Designing a minibinder against a sunflower helical domain

A phenylalanine, neighbored by leucines and valines, marks a largely hydrophobic patch on the target, a tetratricopeptide-like helical domain from Helianthus annuus. Plausible as they may seem, all the structures and binding effects here are computed, not measured.

Target: MLLIYLVLSTYSNVSSYRSMFEKDTNLNDGMNLFHEMSHRRPLPSVVKFNQLLTAVTKMKHFSSSLDLFNQMCSLGLPVNEYSMSIAIKCCCQLYRTKDGFALLGCCFRRAIAPDVYIFSALLDGLVIDP

Starting binder: DNFGFLEKRLSKIKTLEGQLKYLKKMDKALEMIIDIIEKSGEYSKDLINELKEYRTGTKKRIKEVEAKL

Computed backbone of the complex, before any changes:
């Protein structure tokens, strides 16, 4: 329950981004926004990057959201447990549950404490995997 | 609760055979996740106990479905 405010704030912001990100052309705008954000100095907060990941994920563009997350990691952009949970959810929706478990290993290497939401996402992925 | 998505998916499966397949996948998934958490050495005892209780319930459901087949 402690993250309810952040989740609700994220959904509210995602709704604004969703009206901007409808259909296929909206995905390209999301990718362009990511590149613009990643080049700002000072960098936007992890909350802003997570809002973008959530918006792309809500559009069901799971592969693109996972690519954005991977870029965040490789470019040294801020990531936290919420970023990880989004990425793991995307892996599971793509039936790539092994990659979801690799991200769990990444949590441990980064000293990011996995929580019940990460494990619930992994359970769901394992159950739906053909 | 924390496992609501799993319960919702199970409730949509119409056949006992499909339910059994899903429940067996759930049991294996819980086993794997519990093992990973226990081996990590960095875990909440409340979390691990909740997962173990859910697994025990899953095993009971498997037996119930098998009895109906």
């Amino acid at each position: 329950m402690l993250l309810i405010y952040l989740v609700l704030s994220t959904y509210s912001n995602v709704s604004s981004y969703r009206s901007m990100f409808e259909k296929d052309t909206n995905l390209n705008d999301g990718m362009n926004l990511f590149h613009e954000m990643s080049h700002r100095r000072p960098l936007p907060s992890v909350v802003k990057f997570n809002q973008l990941l959530t918006a792309v994920t809500k559009m069901k563009h799971f592969s693109s959201s996972l690519d954005l997350f991977n870029q965040m990691c490789s470019l040294g952009l801020p990531v936290n447990e919420y970023s990880m949970s989004i990425a793991i959810k995307c892996c599971c929706q793509l039936y790539r549950t092994k990659d979801g478990f690799a991200l769990l290993g990444c949590c441990f290497r980064r000293a990011i404490a996995p929580d019940v939401y990460i494990f619930s996402a992994l359970l769901d992925g394992l159950v739906i995997d053909p | 609760d924390n496992f609501g998505f799993l319960e919702k998916r199970l409730s949509k499966i119409k056949t006992l055979e499909g339910q059994l397949k899903y429940l067996k996948k759930m049991d294996k998934a819980l086993e794997m996740i519990i093992d990973i958490i226990e081996k990590s050495g960095e875990y909440s005892k409340d979390l691990i106990n909740e997962l173990k209780e859910y697994r025990t319930g899953t095993k009971k459901r498997i037996k119930e479905v098998e009895a109906k087949l």

That phenylalanine is F119, and it shares a helical surface with L123, L126 and V127. The binder has three helices and 69 residues, so any higher residue number belongs to the target. Every edit is made in the binder, and each variant is compared with the current lead, initially the starting design.

Variant 1. What does R9H+K25V+I37W do? Result: It is predicted to destabilize the complex. In the lead, R9 forms a salt bridge with target D124, K25 hydrogen-bonds to the backbone of D129, and I37 rests on F119. Shorter side chains may miss those polar partners and tryptophan may crowd F119, but the variant's pose is too uncertain to tell.

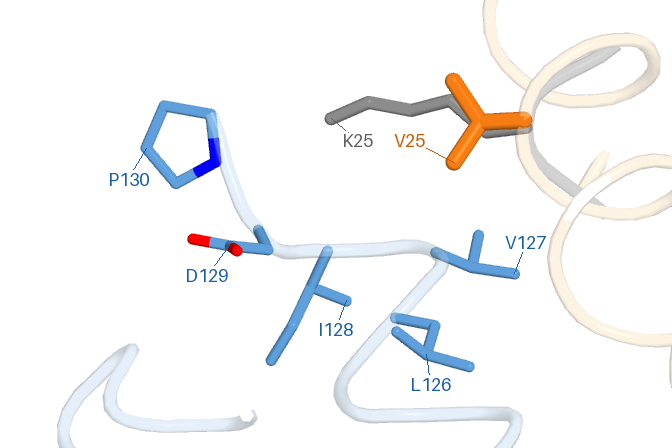
K25V, laid onto the earlier design's pose near target V127 and D129, with the old side chain gray, the new one orange and target residues blue. Each close-up shows one of several predicted models, with close polar atoms joined by dashes; the text counts only contacts that most of the models share.

Variant 2. How does L6W+L30I fare? Result: The prediction is a less stable complex, again without a reliable pose. L6 on helix 1 and L30 on helix 2 both meet target L123, and L6 also touches D124 and V127. A bulky ring or a shifted branch could upset that shared fit.

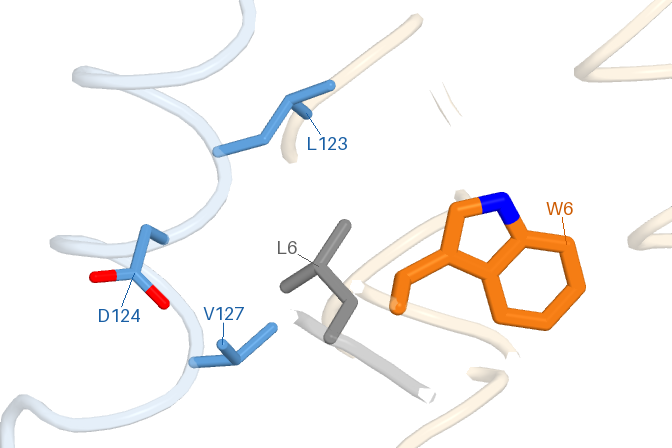
L6W beside target L123, D124 and V127.

Variant 3. What follows from I33S+I36M? Result: The pair is predicted to destabilize the complex. I33 sits on helix 2 amid target F101, F119, L122, L123 and L126, while I36 touches F101. A small, polar serine probably leaves that oily hollow unfilled, though the new contacts cannot be established.

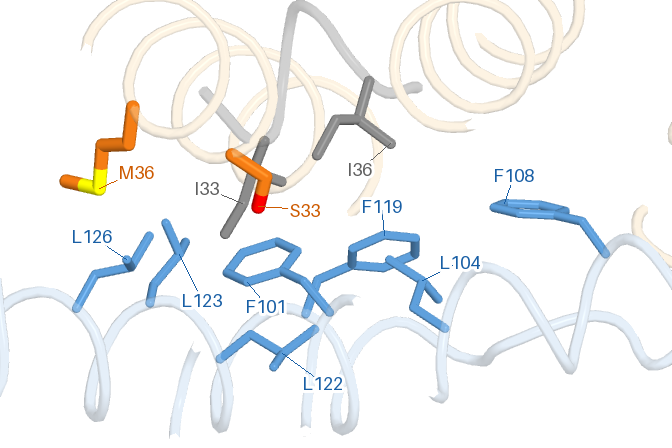
I33S and I36M near target F101, F119 and L123.

Variant 4. And F5W+A29L+I33K? Result: Predicted stability falls, and the binder's placement is unclear. In the lead, F5 only grazes target D124 and A29 lies against L126. Both grow here, while lysine brings a charge to the hydrophobic seat of I33, where burying it would probably be costly.

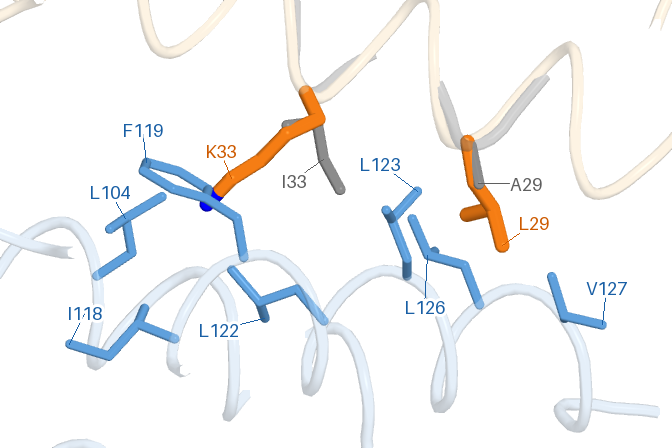
I33K and A29L, laid onto the earlier design's pose near target F119, L123 and L126.

Variant 5. What happens with R9Q+I33A+L51F? Result: This set is expected to destabilize the complex. Glutamine lacks the charge R9 offers target D124, alanine removes most of the bulk of I33, and L51 on helix 3 has no lasting target contact to lose. With no dependable pose, the cause stays open.

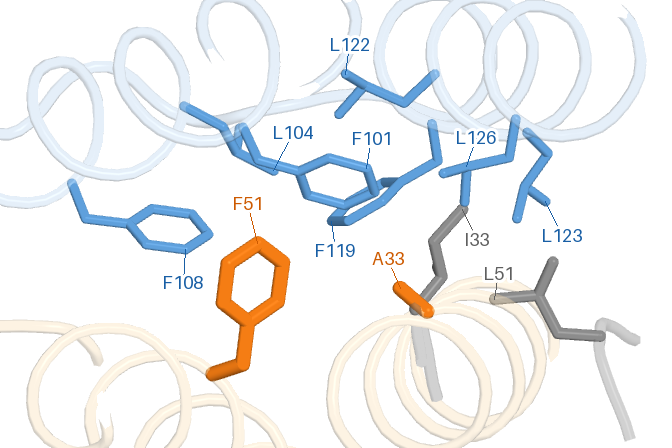
I33A and L51F near target F101, F119 and L123.

Variant 6. Where does R9K+Y22F+I33L lead? Result: It is predicted to destabilize the complex, with no settled pose. Lysine keeps the charge that faces target D124, phenylalanine keeps the ring that faces V127, and leucine is an isomer of isoleucine. Shape may therefore matter as well as chemical class, though no single edit can be blamed.

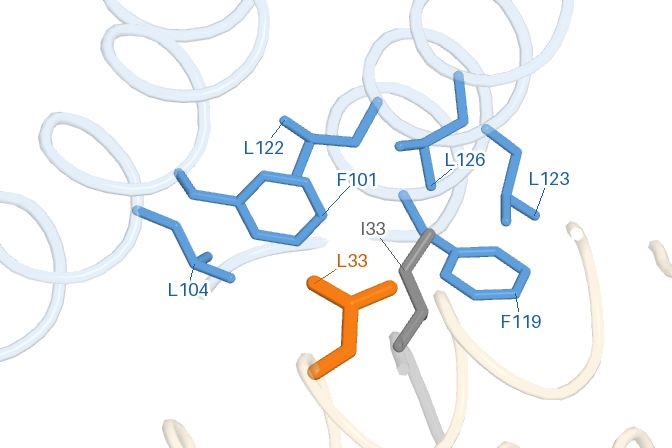
I33L among target F101, F119, L122, L123 and L126.

Variant 7. What about N2E+L30T+I33Y? Result: The modelled complex is destabilized and its geometry doubtful. In the lead, N2 touches target V116 and makes a backbone hydrogen bond with S120. Glutamate adds a charge there, threonine offers L123 less nonpolar surface than L30 does, and tyrosine may be too large for position 33.

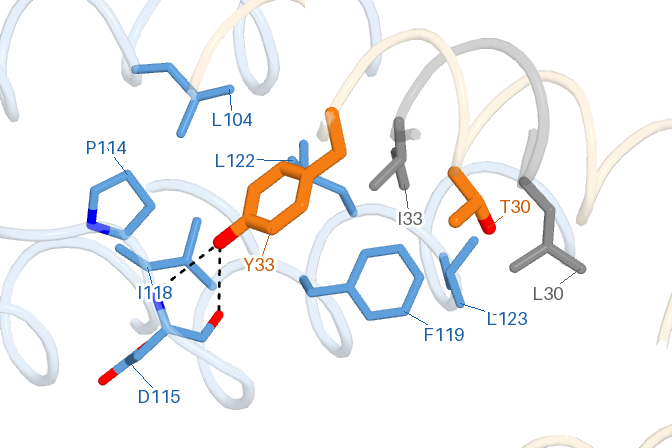
I33Y and L30T near target F119, L122 and L123.

Variant 8. How does the complex respond to I33M+L47A? Result: It is predicted to lose stability, and no trustworthy pose emerges. L47 on helix 3 covers target V116 and F119, which alanine could hardly do. Methionine keeps position 33 hydrophobic but trades a compact branch for a flexible chain, so F119 may lose support from both sides.

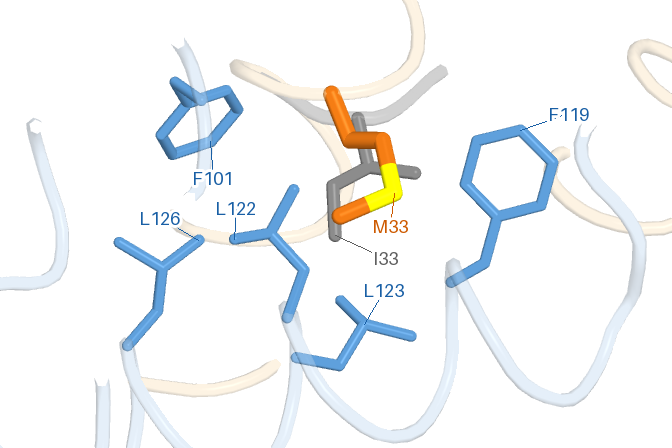
I33M among target F101, F119, L122, L123 and L126.

Variant 9. What comes of N2F+R9Y? Result: These edits are predicted to destabilize the complex, so the starting design remains the lead. Tyrosine cannot reproduce the salt bridge from R9 to target D124, and phenylalanine may fit poorly beside V116. The new pose is too uncertain to confirm either idea.

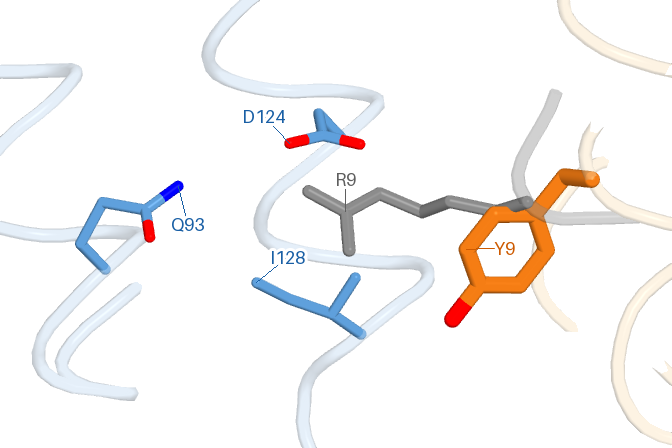
R9Y, laid onto the earlier design's pose near target Q93, D124 and I128.

Variant 10. What does N2P+F5R bring? Result: It is predicted to stabilize the complex greatly and becomes the current lead. P2 keeps the contact with target V116 and the backbone hydrogen bond with S120, and adds Y117. Where F5 merely brushed D124, R5 forms a salt bridge, despite the like charge of K89 nearby. Binder F3 also gains S120, and Y54 gains L123. A stiffer loop and a new charge pair may together anchor helix 1.

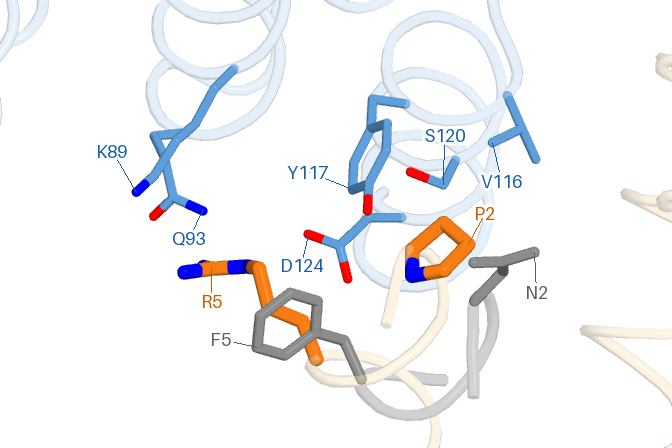
N2P and F5R with target K89, V116, Y117, S120 and D124.

Variant 11. What is the effect of M26K+E42M+L51F? Result: The predicted complex is more stable, and all three edits carry forward. E42, in a binder loop, scarcely reaches target F108, whereas M42 lies against F108, A111, I112 and A113, a nonpolar corner that plausibly suits methionine. K26 retains V127, and F51 retains the F119 contact that L51 has by now acquired. Binder Y43 gains V116 and a hydrogen bond to the P114 backbone, and I36 reaches F108, although P2 slips off V116 and Y117.

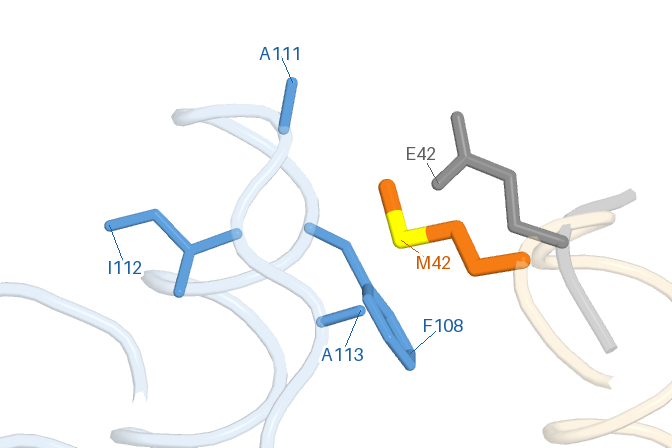
E42M with target F108, A111, I112 and A113, the old binder laid onto the new pose.

Variant 12. How does L30D+I36L+F51L compare? Result: It is predicted to destabilize the complex severely and is dropped. D30 hardly meets target L123, L36 keeps F101 but loses F108, and L51 lets go of F119. Binder F3 and L6 also leave L123, and P2 loses its hydrogen bond. A carboxylate facing L123 is a likely culprit, though it is not tested alone.

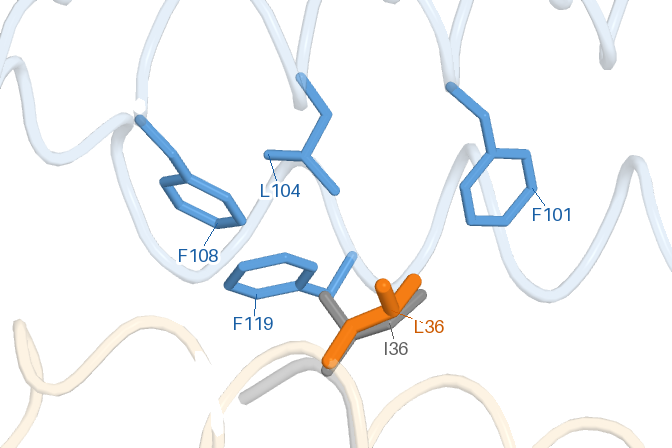
I36L near target F101, L104, F108 and F119.

Variant 13. What changes with Y22F+L47F? Result: The pair is predicted to stabilize the complex and gives a new lead. F22 stays on target V127 without the hydroxyl, while the larger F47 holds V116 and F119 and extends to D115. P2 regains V116 and Y117. Broader packing may outweigh the losses, which include the salt bridge from R9 to D124, the hydrogen bond from K25 to D129, and the contact of I33 with L122.

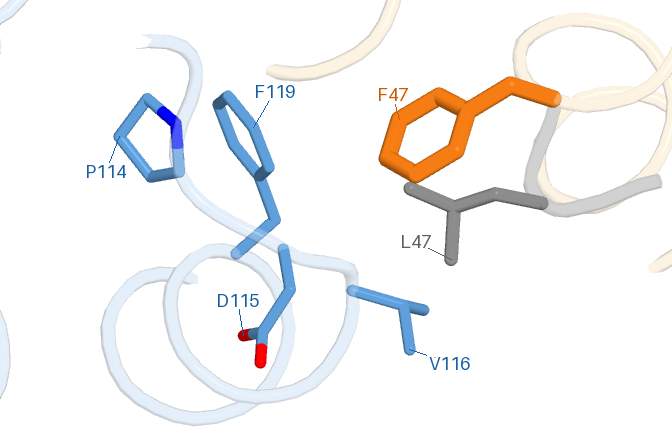
L47F with target P114, D115, V116 and F119.

Variant 14. What does A29V+E50D yield? Result: Predicted stability drops, and the lead stands. V29 touches target L123 as well as L126, while D50 loses the faint contact of E50 with V116. R9 recovers its salt bridge, but L6 leaves I128, M32 leaves L126, and K25 loses its hydrogen bond to the V127 backbone. Valine may nudge helix 2 out of place, but the mixed contacts do not settle it.

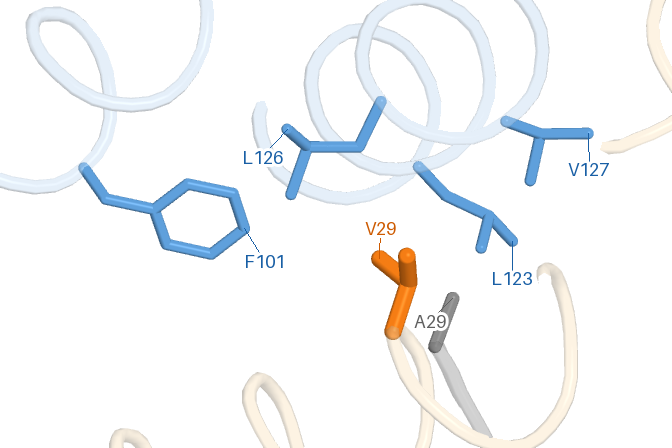
A29V near target F101, L123, L126 and V127.

Variant 15. And I33F+Y54F? Result: The complex is predicted to be strongly destabilized, so neither edit is kept. F33 still meets target F101, F119 and L123 but loses L126, and F54 gives up the light touch of Y54 on L123. Binder I37 comes off F119, P2 off Y117 and L6 off I128, suggesting that the ring at 33 wedges the surfaces apart.

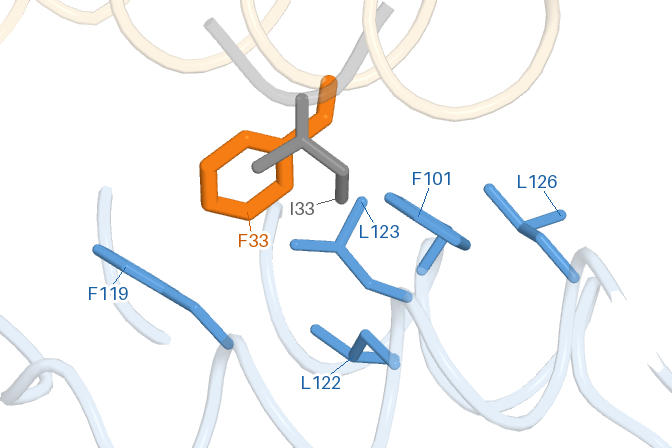
I33F among target F101, F119, L122, L123 and L126.

Variant 16. Where does R9E+M32N leave things? Result: Predicted stability is essentially unchanged, and the lead is retained. E9 touches target I128 just as R9 does, N32 gives up L126, and R5 picks up I128. The charge reversal may be tolerated because R5, rather than R9, pairs with D124 in this lead.

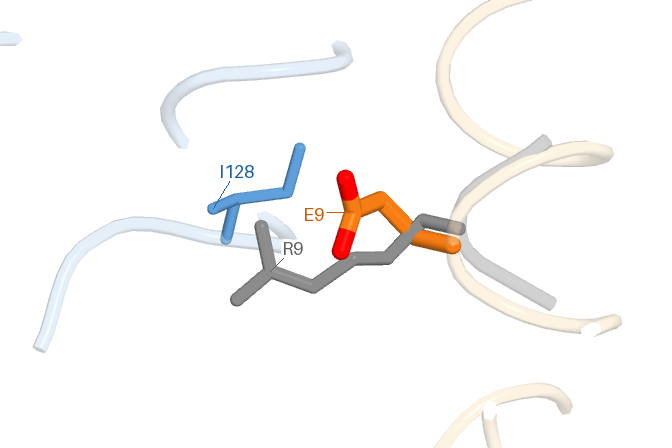
R9E beside target I128.

The best design is variant 13, which carries N2P+F5R+Y22F+M26K+E42M+L47F+L51F. Its interface is modelled with confidence, and its complex is predicted to be far more stable than the starting one.

Final binder: DPFGRLEKRLSKIKTLEGQLKFLKKKDKALEMIIDIIEKSGMYSKDFINEFKEYRTGTKKRIKEVEAKL

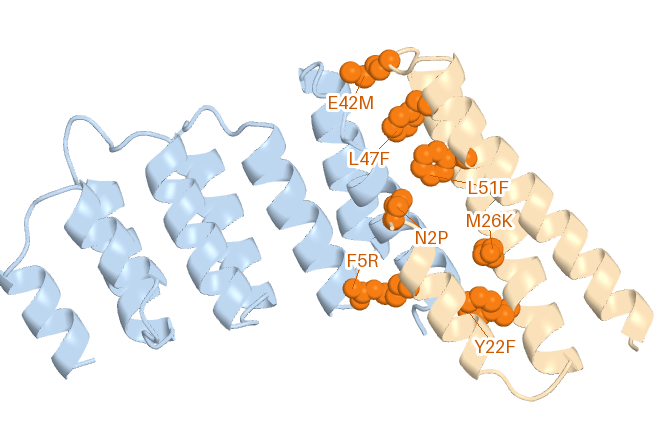
The final complex, with the target pale blue, the binder pale orange and the side chains that differ from the start as orange spheres.

What does this target want from a binder? The predictions favor a closely fitted hydrophobic center: I33 among target F101, F119, L123 and L126, supported by L6 and L30 on L123, I36 on F101 and F108, and a small A29 on L126. Around it they favor phenylalanines at 47 and 51 over V116 and F119, another at 22 on V127, and methionine at 42 beside F108. At the start of the binder they favor proline at 2 by V116 and Y117, with arginine at 5 to pair with D124. These edits arrive in groups, so their individual contributions remain inferences.

The predictions argue against a charged or polar residue at 30 and against replacing I33: every variant that changes it fares worse, although each carries other edits too. Positions 9 and 32 appear more forgiving once the rest of the final interface is in place.